The binder covered a patch on a bacterial Mth938-like domain-containing protein where a short helix, the loop leading into it and a neighbouring strand met. This surface mixed exposed hydrophobic side chains with acidic residues and accessible backbone groups. Structures and outcomes alike came from computer predictions of the interface, with nothing measured in a laboratory.

Target sequence: MATLELDENQAGYQIRAFKPGLIQVNDITFTQSIIISPDQLIENWAPQTAAALSAHALQLAVALKPDILLIGTGATHVFLPVEIYGELINQGIGVEIMDTSAACRTYNVLSAENRRVVAALIIQ

Starting binder sequence: DENALILEALRIAERALTEDLSEEELEEFIRRFEELARRVRDSRLRYGFFSFDPYRAAMREKLRRRRQ

Structure prediction before any mutation:
């Protein structure tokens, strides 16, 4: 698992394509789950399916300092146990849960705004 | 505060969707959920962001099935 970072001179991370098993960010293709923000990206994020999500895995998204956290649950929307994300809400993070395709689209829309968006994207 | 209301609503929805509830219990859980959702809407912070729509839809469908 590694964190990629953009220079202040580079355009922000934008999601160019998504299908189950593949996410393209700018010119880079990822075949594992990622956590993405406008200037930082965590590659090889451990959970590859919604069933593998945990509160611990989501703490990596907190490290990117979200105002808004989008959780993409994979090919379809999955209701997550409140124990997985409830503490994030207690911390004041705006949490939204949706399928990964919707999360990619929402991330691209929100990434240009004042509030800091982070998307935790399950690839499968 | 608003976060506590959101969490309480989400826990009610989680129980409604996962537990074997009577029709009357499910109706009561939905009423409590909607009251909390209304309070969240009335108290929203400038940048608050959360959608209850998927939870509402799932609980209403479960109730519809129980009534058949």
């Amino acid at each position: 698992m590694a964190t990629l970072e953009l220079d202040e001179n580079q355009a922000g991370y934008q999601i160019r394509a998504f299908k189950p098993g593949l996410i393209q960010v700018n010119d880079i293709t990822f075949t594992q789950s990622i956590i993405i923000s406008p200037d930082q990206l965590i590659e090889n994020w451990a959970p590859q399916t919604a069933a593998a999500l945990s509160a611990h895995a989501l703490q990596l998204a907190v490290a990117l300092k979200p105002d808004i956290l989008l959780i993409g649950t994979g090919a379809t929307h999955v209701f997550l146990p409140v124990e997985i994300y409830g503490e994030l809400i207690n911390q004041g993070i705006g949490v939204e849960i949706m399928d990964t395709s919707a999360a990619c689209r929402t991330y691209n829309v929100l990434s240009a705004e004042n509030r800091r968006v982070v998307a935790a994207l399950i690839i499968q | 505060d608003e976060n506590a209301l959101i969490l309480e609503a989400l826990r009610i929805a989680e129980r409604a969707l996962t537990e074997d509830l009577s029709e009357e219990e499910l109706e009561e859980f939905i009423r409590r959920f909607e009251e909390l959702a209304r309070r969240v809407r009335d108290s929203r912070l400038r940048y608050g962001f959360f959608s209850f729509d998927p939870y509402r839809a799932a609980m209403r469908e479960k109730l519809r099935r129980r009534r058949q």

In the 68-residue starting design, the first helix lay along the target's helix. Binder residues Asn3, Ile6 and Leu7 gathered around target Ile89, Leu10 met target Tyr85, and Arg11 and Glu14 met target Val82. The binder's third helix ran past the target's strand, where Phe50 and Ser51 formed backbone hydrogen bonds to Glu96, and then covered the target's loop residue Phe79 with Pro54, Tyr55 and Ala58. Each trial was compared with the incumbent, the best design up to that point.

Trial 1 introduced P54A, and predicted affinity fell sharply. The binder's Pro54 had rested against target Phe79, whereas the alanine variant could not be placed reliably on the target. Proline restricts the backbone and may have helped hold this particular arrangement, but without a dependable pose the cause remained uncertain.

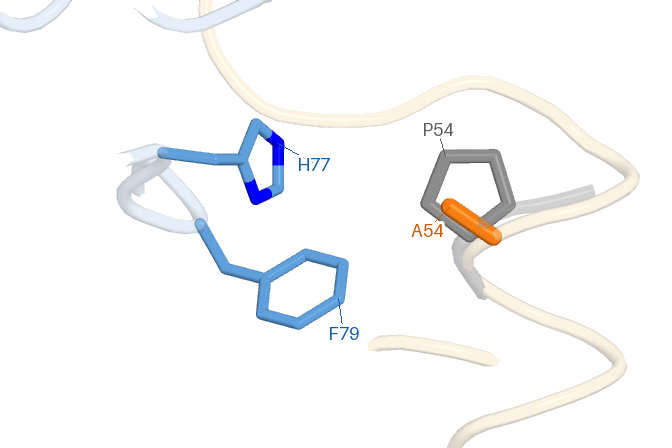
P54A near target His77 and Phe79, with the variant laid onto the earlier design's pose, the old side chain in gray, the new one in orange and target residues in blue. In every panel, a dashed line is a polar contact in that particular model; the text goes by what most predictions agree on, which may be fewer bonds.

In trial 2, N3M also caused a large fall in predicted affinity. Asn3, near the start of the binder's first helix, had touched target Ile89 and hydrogen-bonded to its backbone. Methionine kept the touch and reached target Gly92 but lost the hydrogen bond. A short polar side chain may have suited this helix end better than a long hydrophobic one.

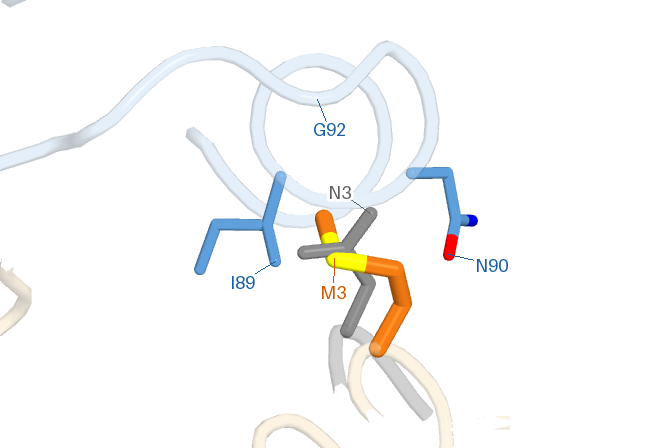
N3M beside target Ile89, Asn90 and Gly92.

Trial 3 combined L7I+Y47F+F49L, which lowered predicted affinity. Isoleucine at binder position 7 retained target Ile89 but lost Gly86. In the binder's loop, Phe47 only grazed target Gly92 and Ile93, and the backbone hydrogen bond from this position to target Arg115 disappeared. Leu49 still lay against target Glu96, while the binder's Phe50 left target Val95. The fall could not be assigned to any one substitution.

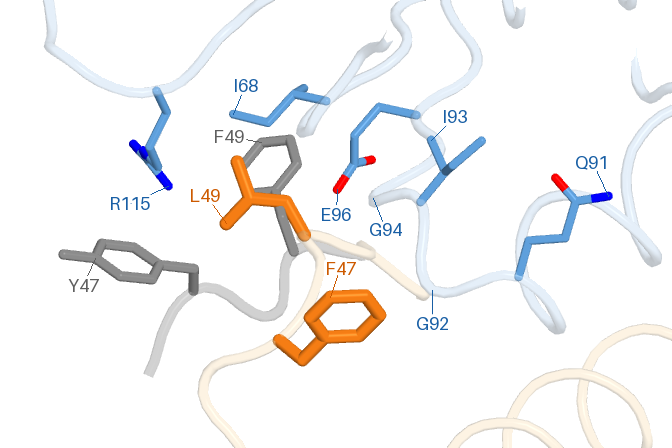
F49L and Y47F with target residues including Gly92, Ile93, Glu96 and Arg115.

With L7Y+L10I+Y47N in trial 4, predicted affinity dropped steeply. No trustworthy pose emerged, so the fate of the former contacts with target Tyr85, Gly86, Ile89 and Arg115 was unknown. A tyrosine could have been too bulky where the binder's helix passed close to target Gly86, although either accompanying substitution might have contributed.

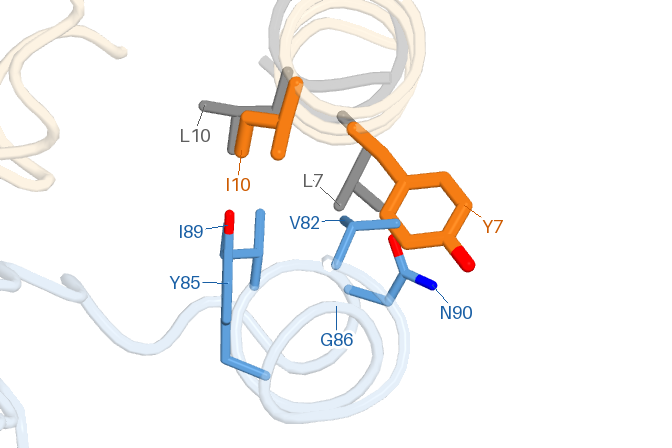
L7Y and L10I facing target Val82, Tyr85, Gly86, Ile89 and Asn90.

Trial 5, I6M, left predicted affinity essentially unchanged. Methionine took over the isoleucine's contact with target Ile89, suggesting that a flexible hydrophobic chain could serve here. The backbone hydrogen bond between binder Ser51 and target Glu96 was lost without evident cost. The starting design remained the incumbent.

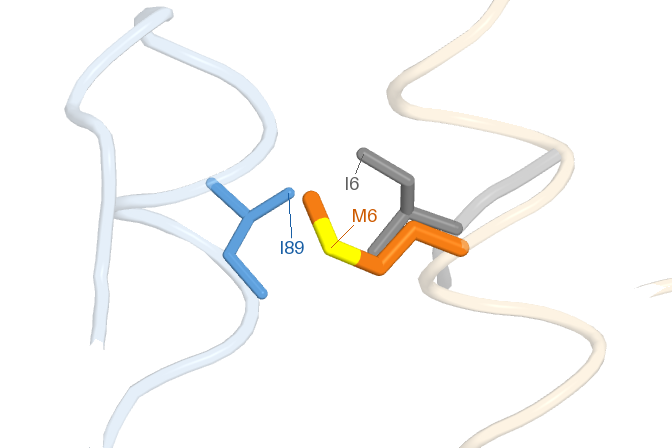
I6M next to target Ile89.

Trial 6 tested S51T, and predicted affinity rose. The binder's serine had bonded to target Glu96 through its backbone. Threonine kept that bond and added hydrogen bonds to Glu96 and to the backbone of target Ile97. The pose shifted as well: binder Phe50 moved from target Val95 to Met98, and binder Tyr47 released target Arg115. Threonine's extra methyl group may have held the hydroxyl in an orientation suited to the strand's polar groups. This variant became the incumbent.

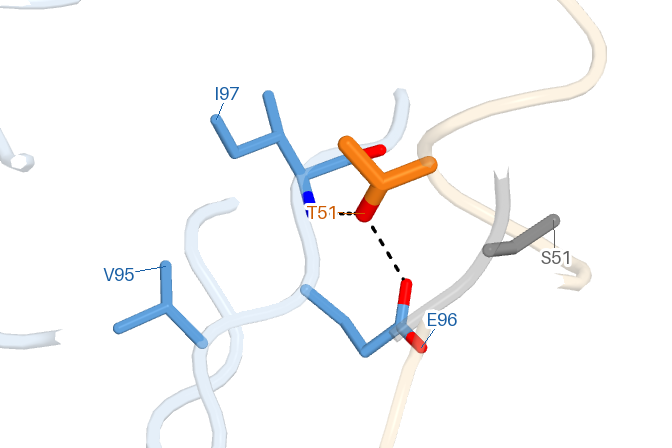
S51T alongside target Val95, Glu96 and Ile97.

Trial 7 applied P54A to the design carrying Thr51, and predicted affinity increased. In the shifted pose, the binder's proline had touched both His77 and Phe79 of the target, while alanine touched only Phe79. These contacts did not explain the gain. Alanine favors helices, and perhaps the proline's rigidity was no longer useful once Thr51 secured the binder to the strand. The same substitution had thus given opposite outcomes in designs differing by one residue, and this time it was carried forward.

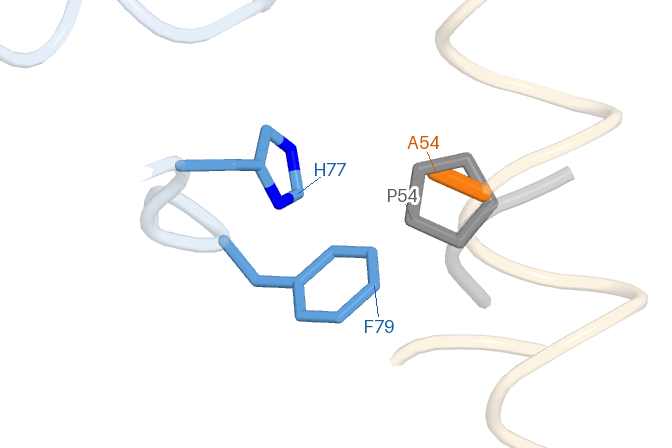
P54A beside target His77 and Phe79.

In trial 8, L7V+E14Q+L45P raised predicted affinity again. The smaller Val7 preserved the binder's contacts with target Gly86 and Ile89. Gln14, like the glutamate, lay against target Val82 and hydrogen-bonded to its backbone, but carried no negative charge near target Glu83. Pro45 gave up the leucine's contact with target Gly94, which binder Tyr47 took over while also bonding to the backbone of target Val95. Binder Leu10 gained target Val82, and Asn3 lost its hydrogen bond, which was evidently dispensable in this setting. A closer helix fit, less charge repulsion or a reshaped loop could each have helped, and all three substitutions entered the incumbent together.

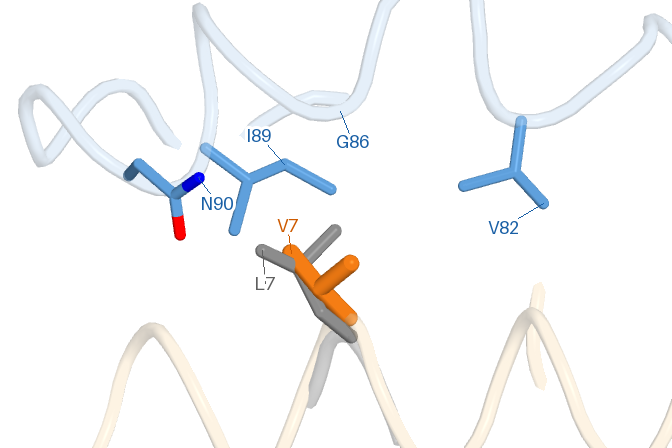
L7V with target Val82, Gly86, Ile89 and Asn90.

Predicted affinity held steady with F50Y in trial 9. The binder's Phe50 had lain against target Glu96, Met98 and Thr106. Tyrosine kept only Met98 among these, along with the backbone hydrogen bond to Glu96. Either aromatic ring appeared adequate, and the hydroxyl brought no advantage.

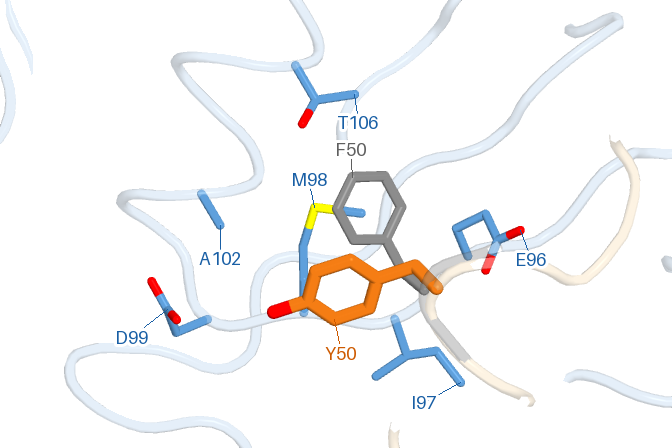
F50Y among target residues including Glu96, Met98 and Thr106.

Trial 10, A57R, made no appreciable difference to predicted affinity. Neither alanine nor arginine at this position in the binder's third helix engaged the target consistently, so the added charge apparently found no partner there.

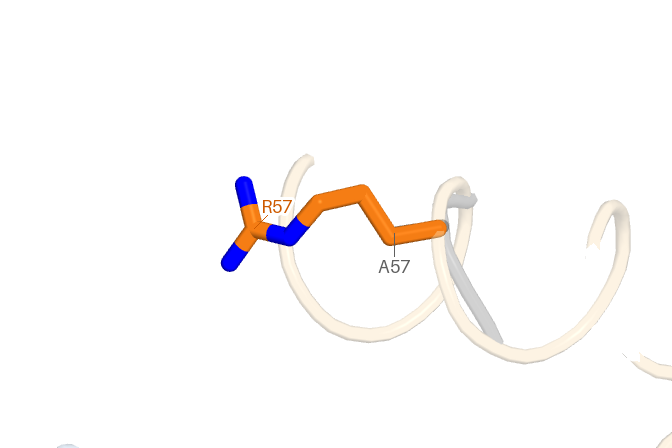
A57R, with no target residue close enough to be drawn.

L17F followed in trial 11, and predicted affinity fell. Both side chains reached target Phe79 from the binder's first helix. With phenylalanine, however, binder Leu10 lost target Val82 and Tyr47 lost its bond to target Val95, although Phe50 gained target Ile97. The larger, stiffer ring may have nudged the binder out of its fit, outweighing any benefit of pairing aromatic rings.

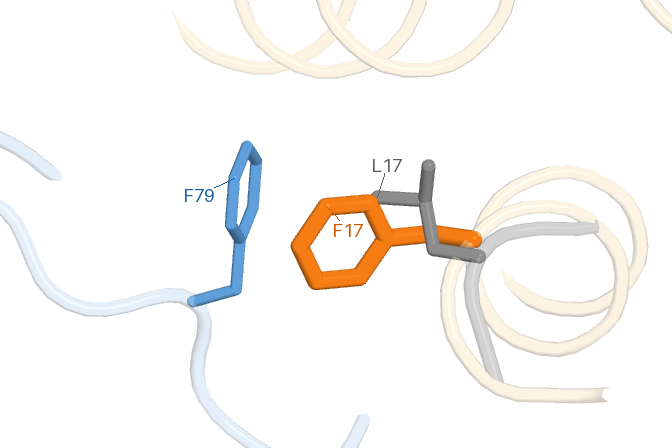
L17F against target Phe79.

Trial 12 introduced I6L and saw predicted affinity decline. Leucine at binder position 6 still touched target Ile89, so the contacts offered no explanation. Since methionine had been tolerated in the starting design, side-chain shape may have mattered more than hydrophobicity alone.

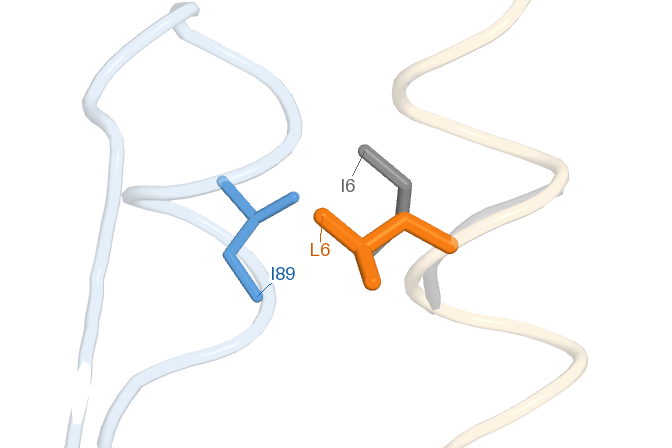
I6L next to target Ile89.

In trial 13, E61A left predicted affinity about level. Position 61 lay late in the binder's third helix and had no lasting contact with the target before or after, consistent with its charge contributing little to the interface.

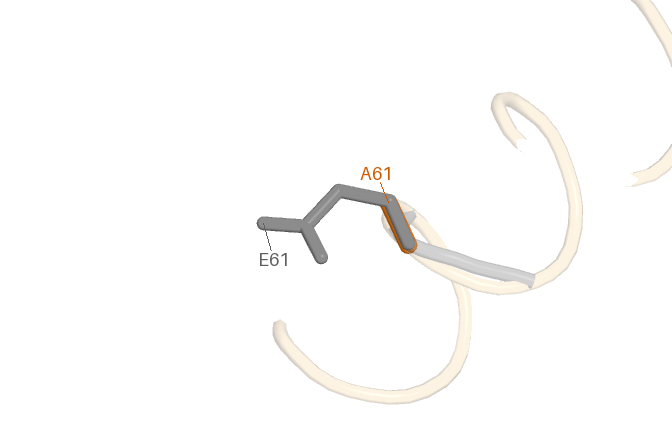
E61A, with no target residue near enough to be shown.

Trial 14 joined F50Y+Y55H+E61A, with little change in predicted affinity. Binder Tyr50 again kept target Met98 and the backbone bond to Glu96, and Ala61 stayed clear of the target. His55 replaced tyrosine against target Phe79, while binder Leu10 lost target Val82. As the other two substitutions had each been neutral alone, a smaller, more polar ring seemed acceptable at position 55.

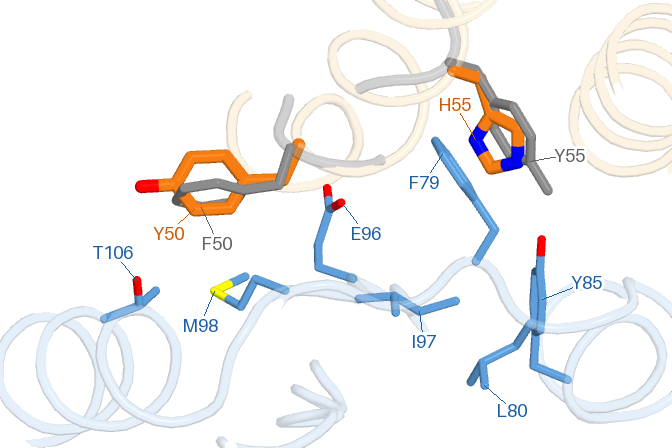
F50Y and Y55H with target residues including Phe79, Tyr85, Glu96 and Met98.

Q14N reduced predicted affinity in trial 15. The binder's glutamine had contacted target Val82 and bonded to its backbone. Asparagine, shorter by one methylene group, did neither and merely brushed target Phe79, Leu80 and Pro81. Binder Leu10 also lost Val82, and Tyr47 traded its bond to target Val95 for contacts with target Ile68 and Leu110. Binder Asn3 regained its bond to target Ile89, but this did not compensate. Position 14 appeared to need the reach that glutamine and glutamate shared.

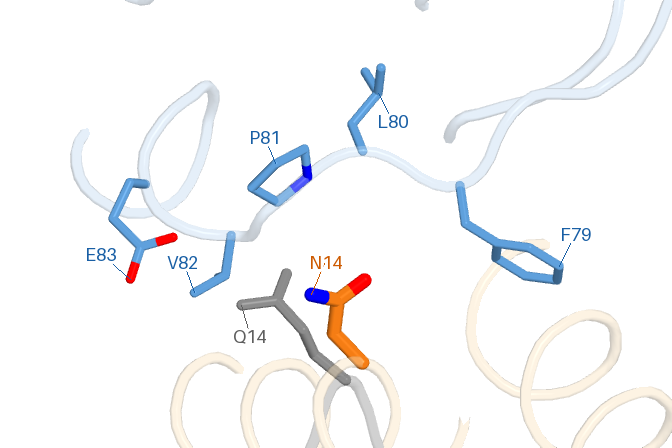
Q14N near target Phe79, Leu80, Pro81, Val82 and Glu83.

Trial 16 examined R44Q, and predicted affinity barely moved. The arginine in the binder's loop had only skimmed target Gly94, and glutamine made no persistent contact. The hydrogen bond from binder Tyr47 to target Val95 also vanished, suggesting that neither interaction carried much weight.

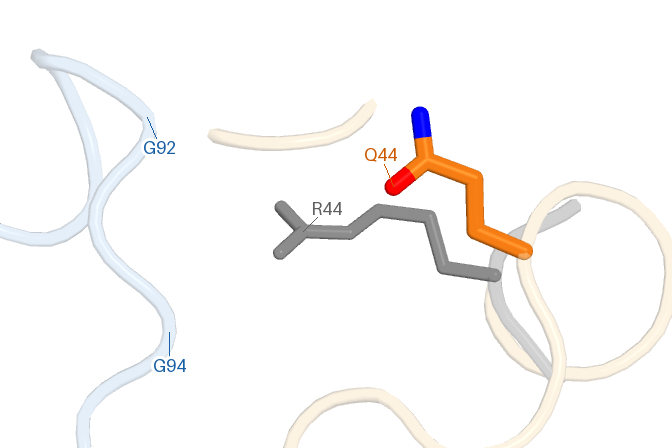
R44Q near target Gly92 and Gly94.

In trial 17, L10I brought a fall in predicted affinity. Isoleucine retained the leucine's contacts with target Val82 and Tyr85, and binder Gln14 even gained a hydrogen bond to the backbone of target Leu80. The contacts therefore did not account for the result. Isoleucine branches closer to the backbone and may have fitted less comfortably between the helices.

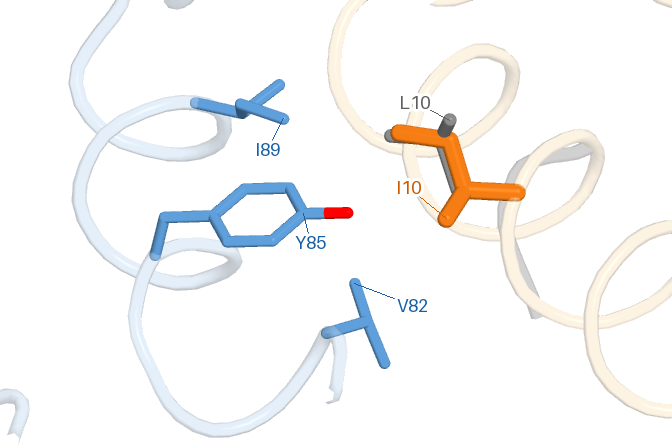
L10I facing target Val82, Tyr85 and Ile89.

Y47H, in trial 18, had no clear effect on predicted affinity. The binder's tyrosine had covered target Gly94 and bonded to the backbone of Val95, whereas histidine made only glancing contact with Gly94 and Glu96. This again suggested that the loop side chain played a secondary part.

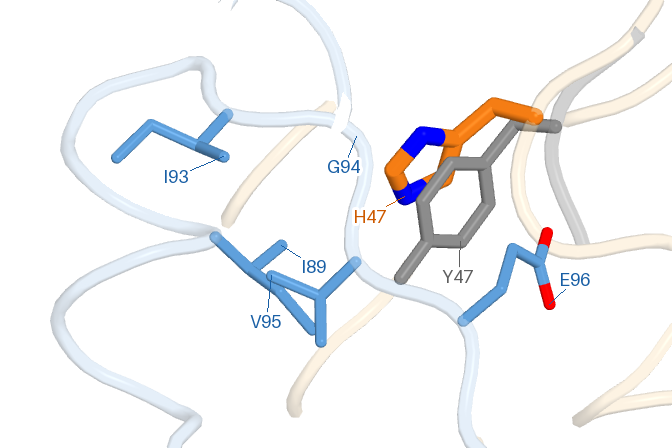
Y47H beside target residues including Gly94, Val95 and Glu96.

Trial 19 introduced A54K, and predicted affinity stayed much the same. The binder's lysine kept target Phe79 and extended to His77. Binder Tyr47 moved from target Gly94 and Val95 to Ile68 and Leu110, and Phe50 gained target Ile97. Lysine also suits helices, and its aliphatic stem may have stood in for alanine, but the added reach gave no net benefit.

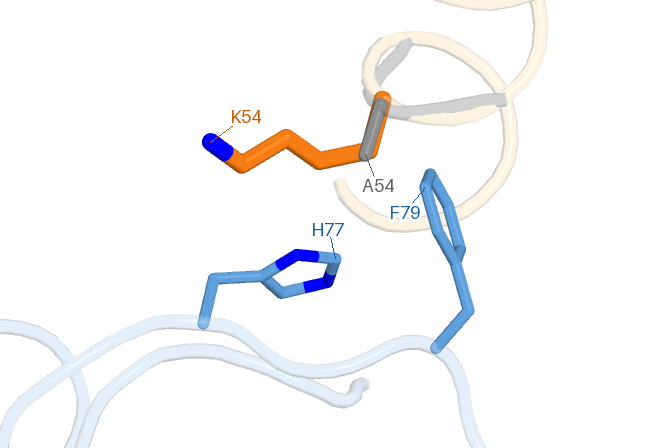
A54K against target His77 and Phe79.

The best design overall was the incumbent established in trial 8, carrying L7V+E14Q+L45P+S51T+P54A. Its predicted affinity was far above that of the starting design, and its interface was modelled with confidence.

Final binder sequence: DENALIVEALRIAQRALTEDLSEEELEEFIRRFEELARRVRDSRPRYGFFTFDAYRAAMREKLRRRRQ

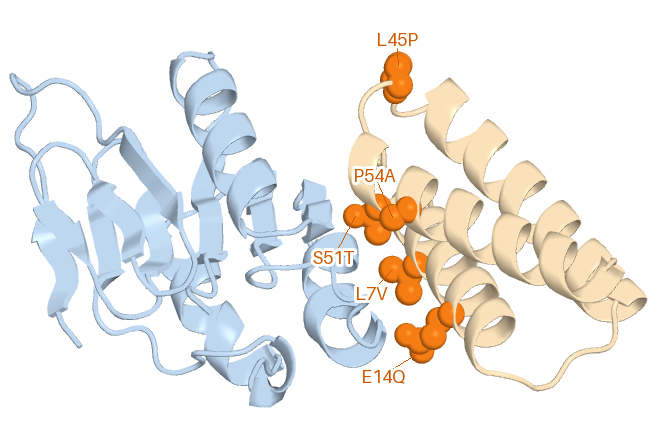
The whole final complex, with the target in pale blue, the binder in pale orange and the side chains that differ from the start as orange spheres.

Taken together, the predictions favored a binder that combined closely fitted hydrophobic contacts on the target's helix and loop with hydrogen bonds to its strand. At target Glu96 and Ile97, they favored threonine at binder position 51, supported by backbone bonds from residues 48 to 50 and an aromatic ring at position 50 against target Met98. Along the target's helix, the preferred set was Asn3, Ile6 and Val7 around Ile89, Leu10 against Val82 and Tyr85, and a polar side chain at position 14 long enough to reach the backbone of Val82. Valine at 7 and glutamine at 14 were favored only as part of a group with Pro45. Binder Arg11, never varied, formed a salt bridge with target Glu83. Target Phe79 was covered by binder Leu17, Ala58, a ring at position 55 and alanine or lysine at position 54, where replacing proline was favored only with Thr51 in place.

The predictions disfavored methionine at binder position 3, leucine at 6, isoleucine at 10, asparagine at 14 and phenylalanine at 17, so even conservative exchanges along the first helix carried risk. The single substitutions tried at binder positions 44, 47, 57 and 61 were tolerated but offered no gain in predicted affinity.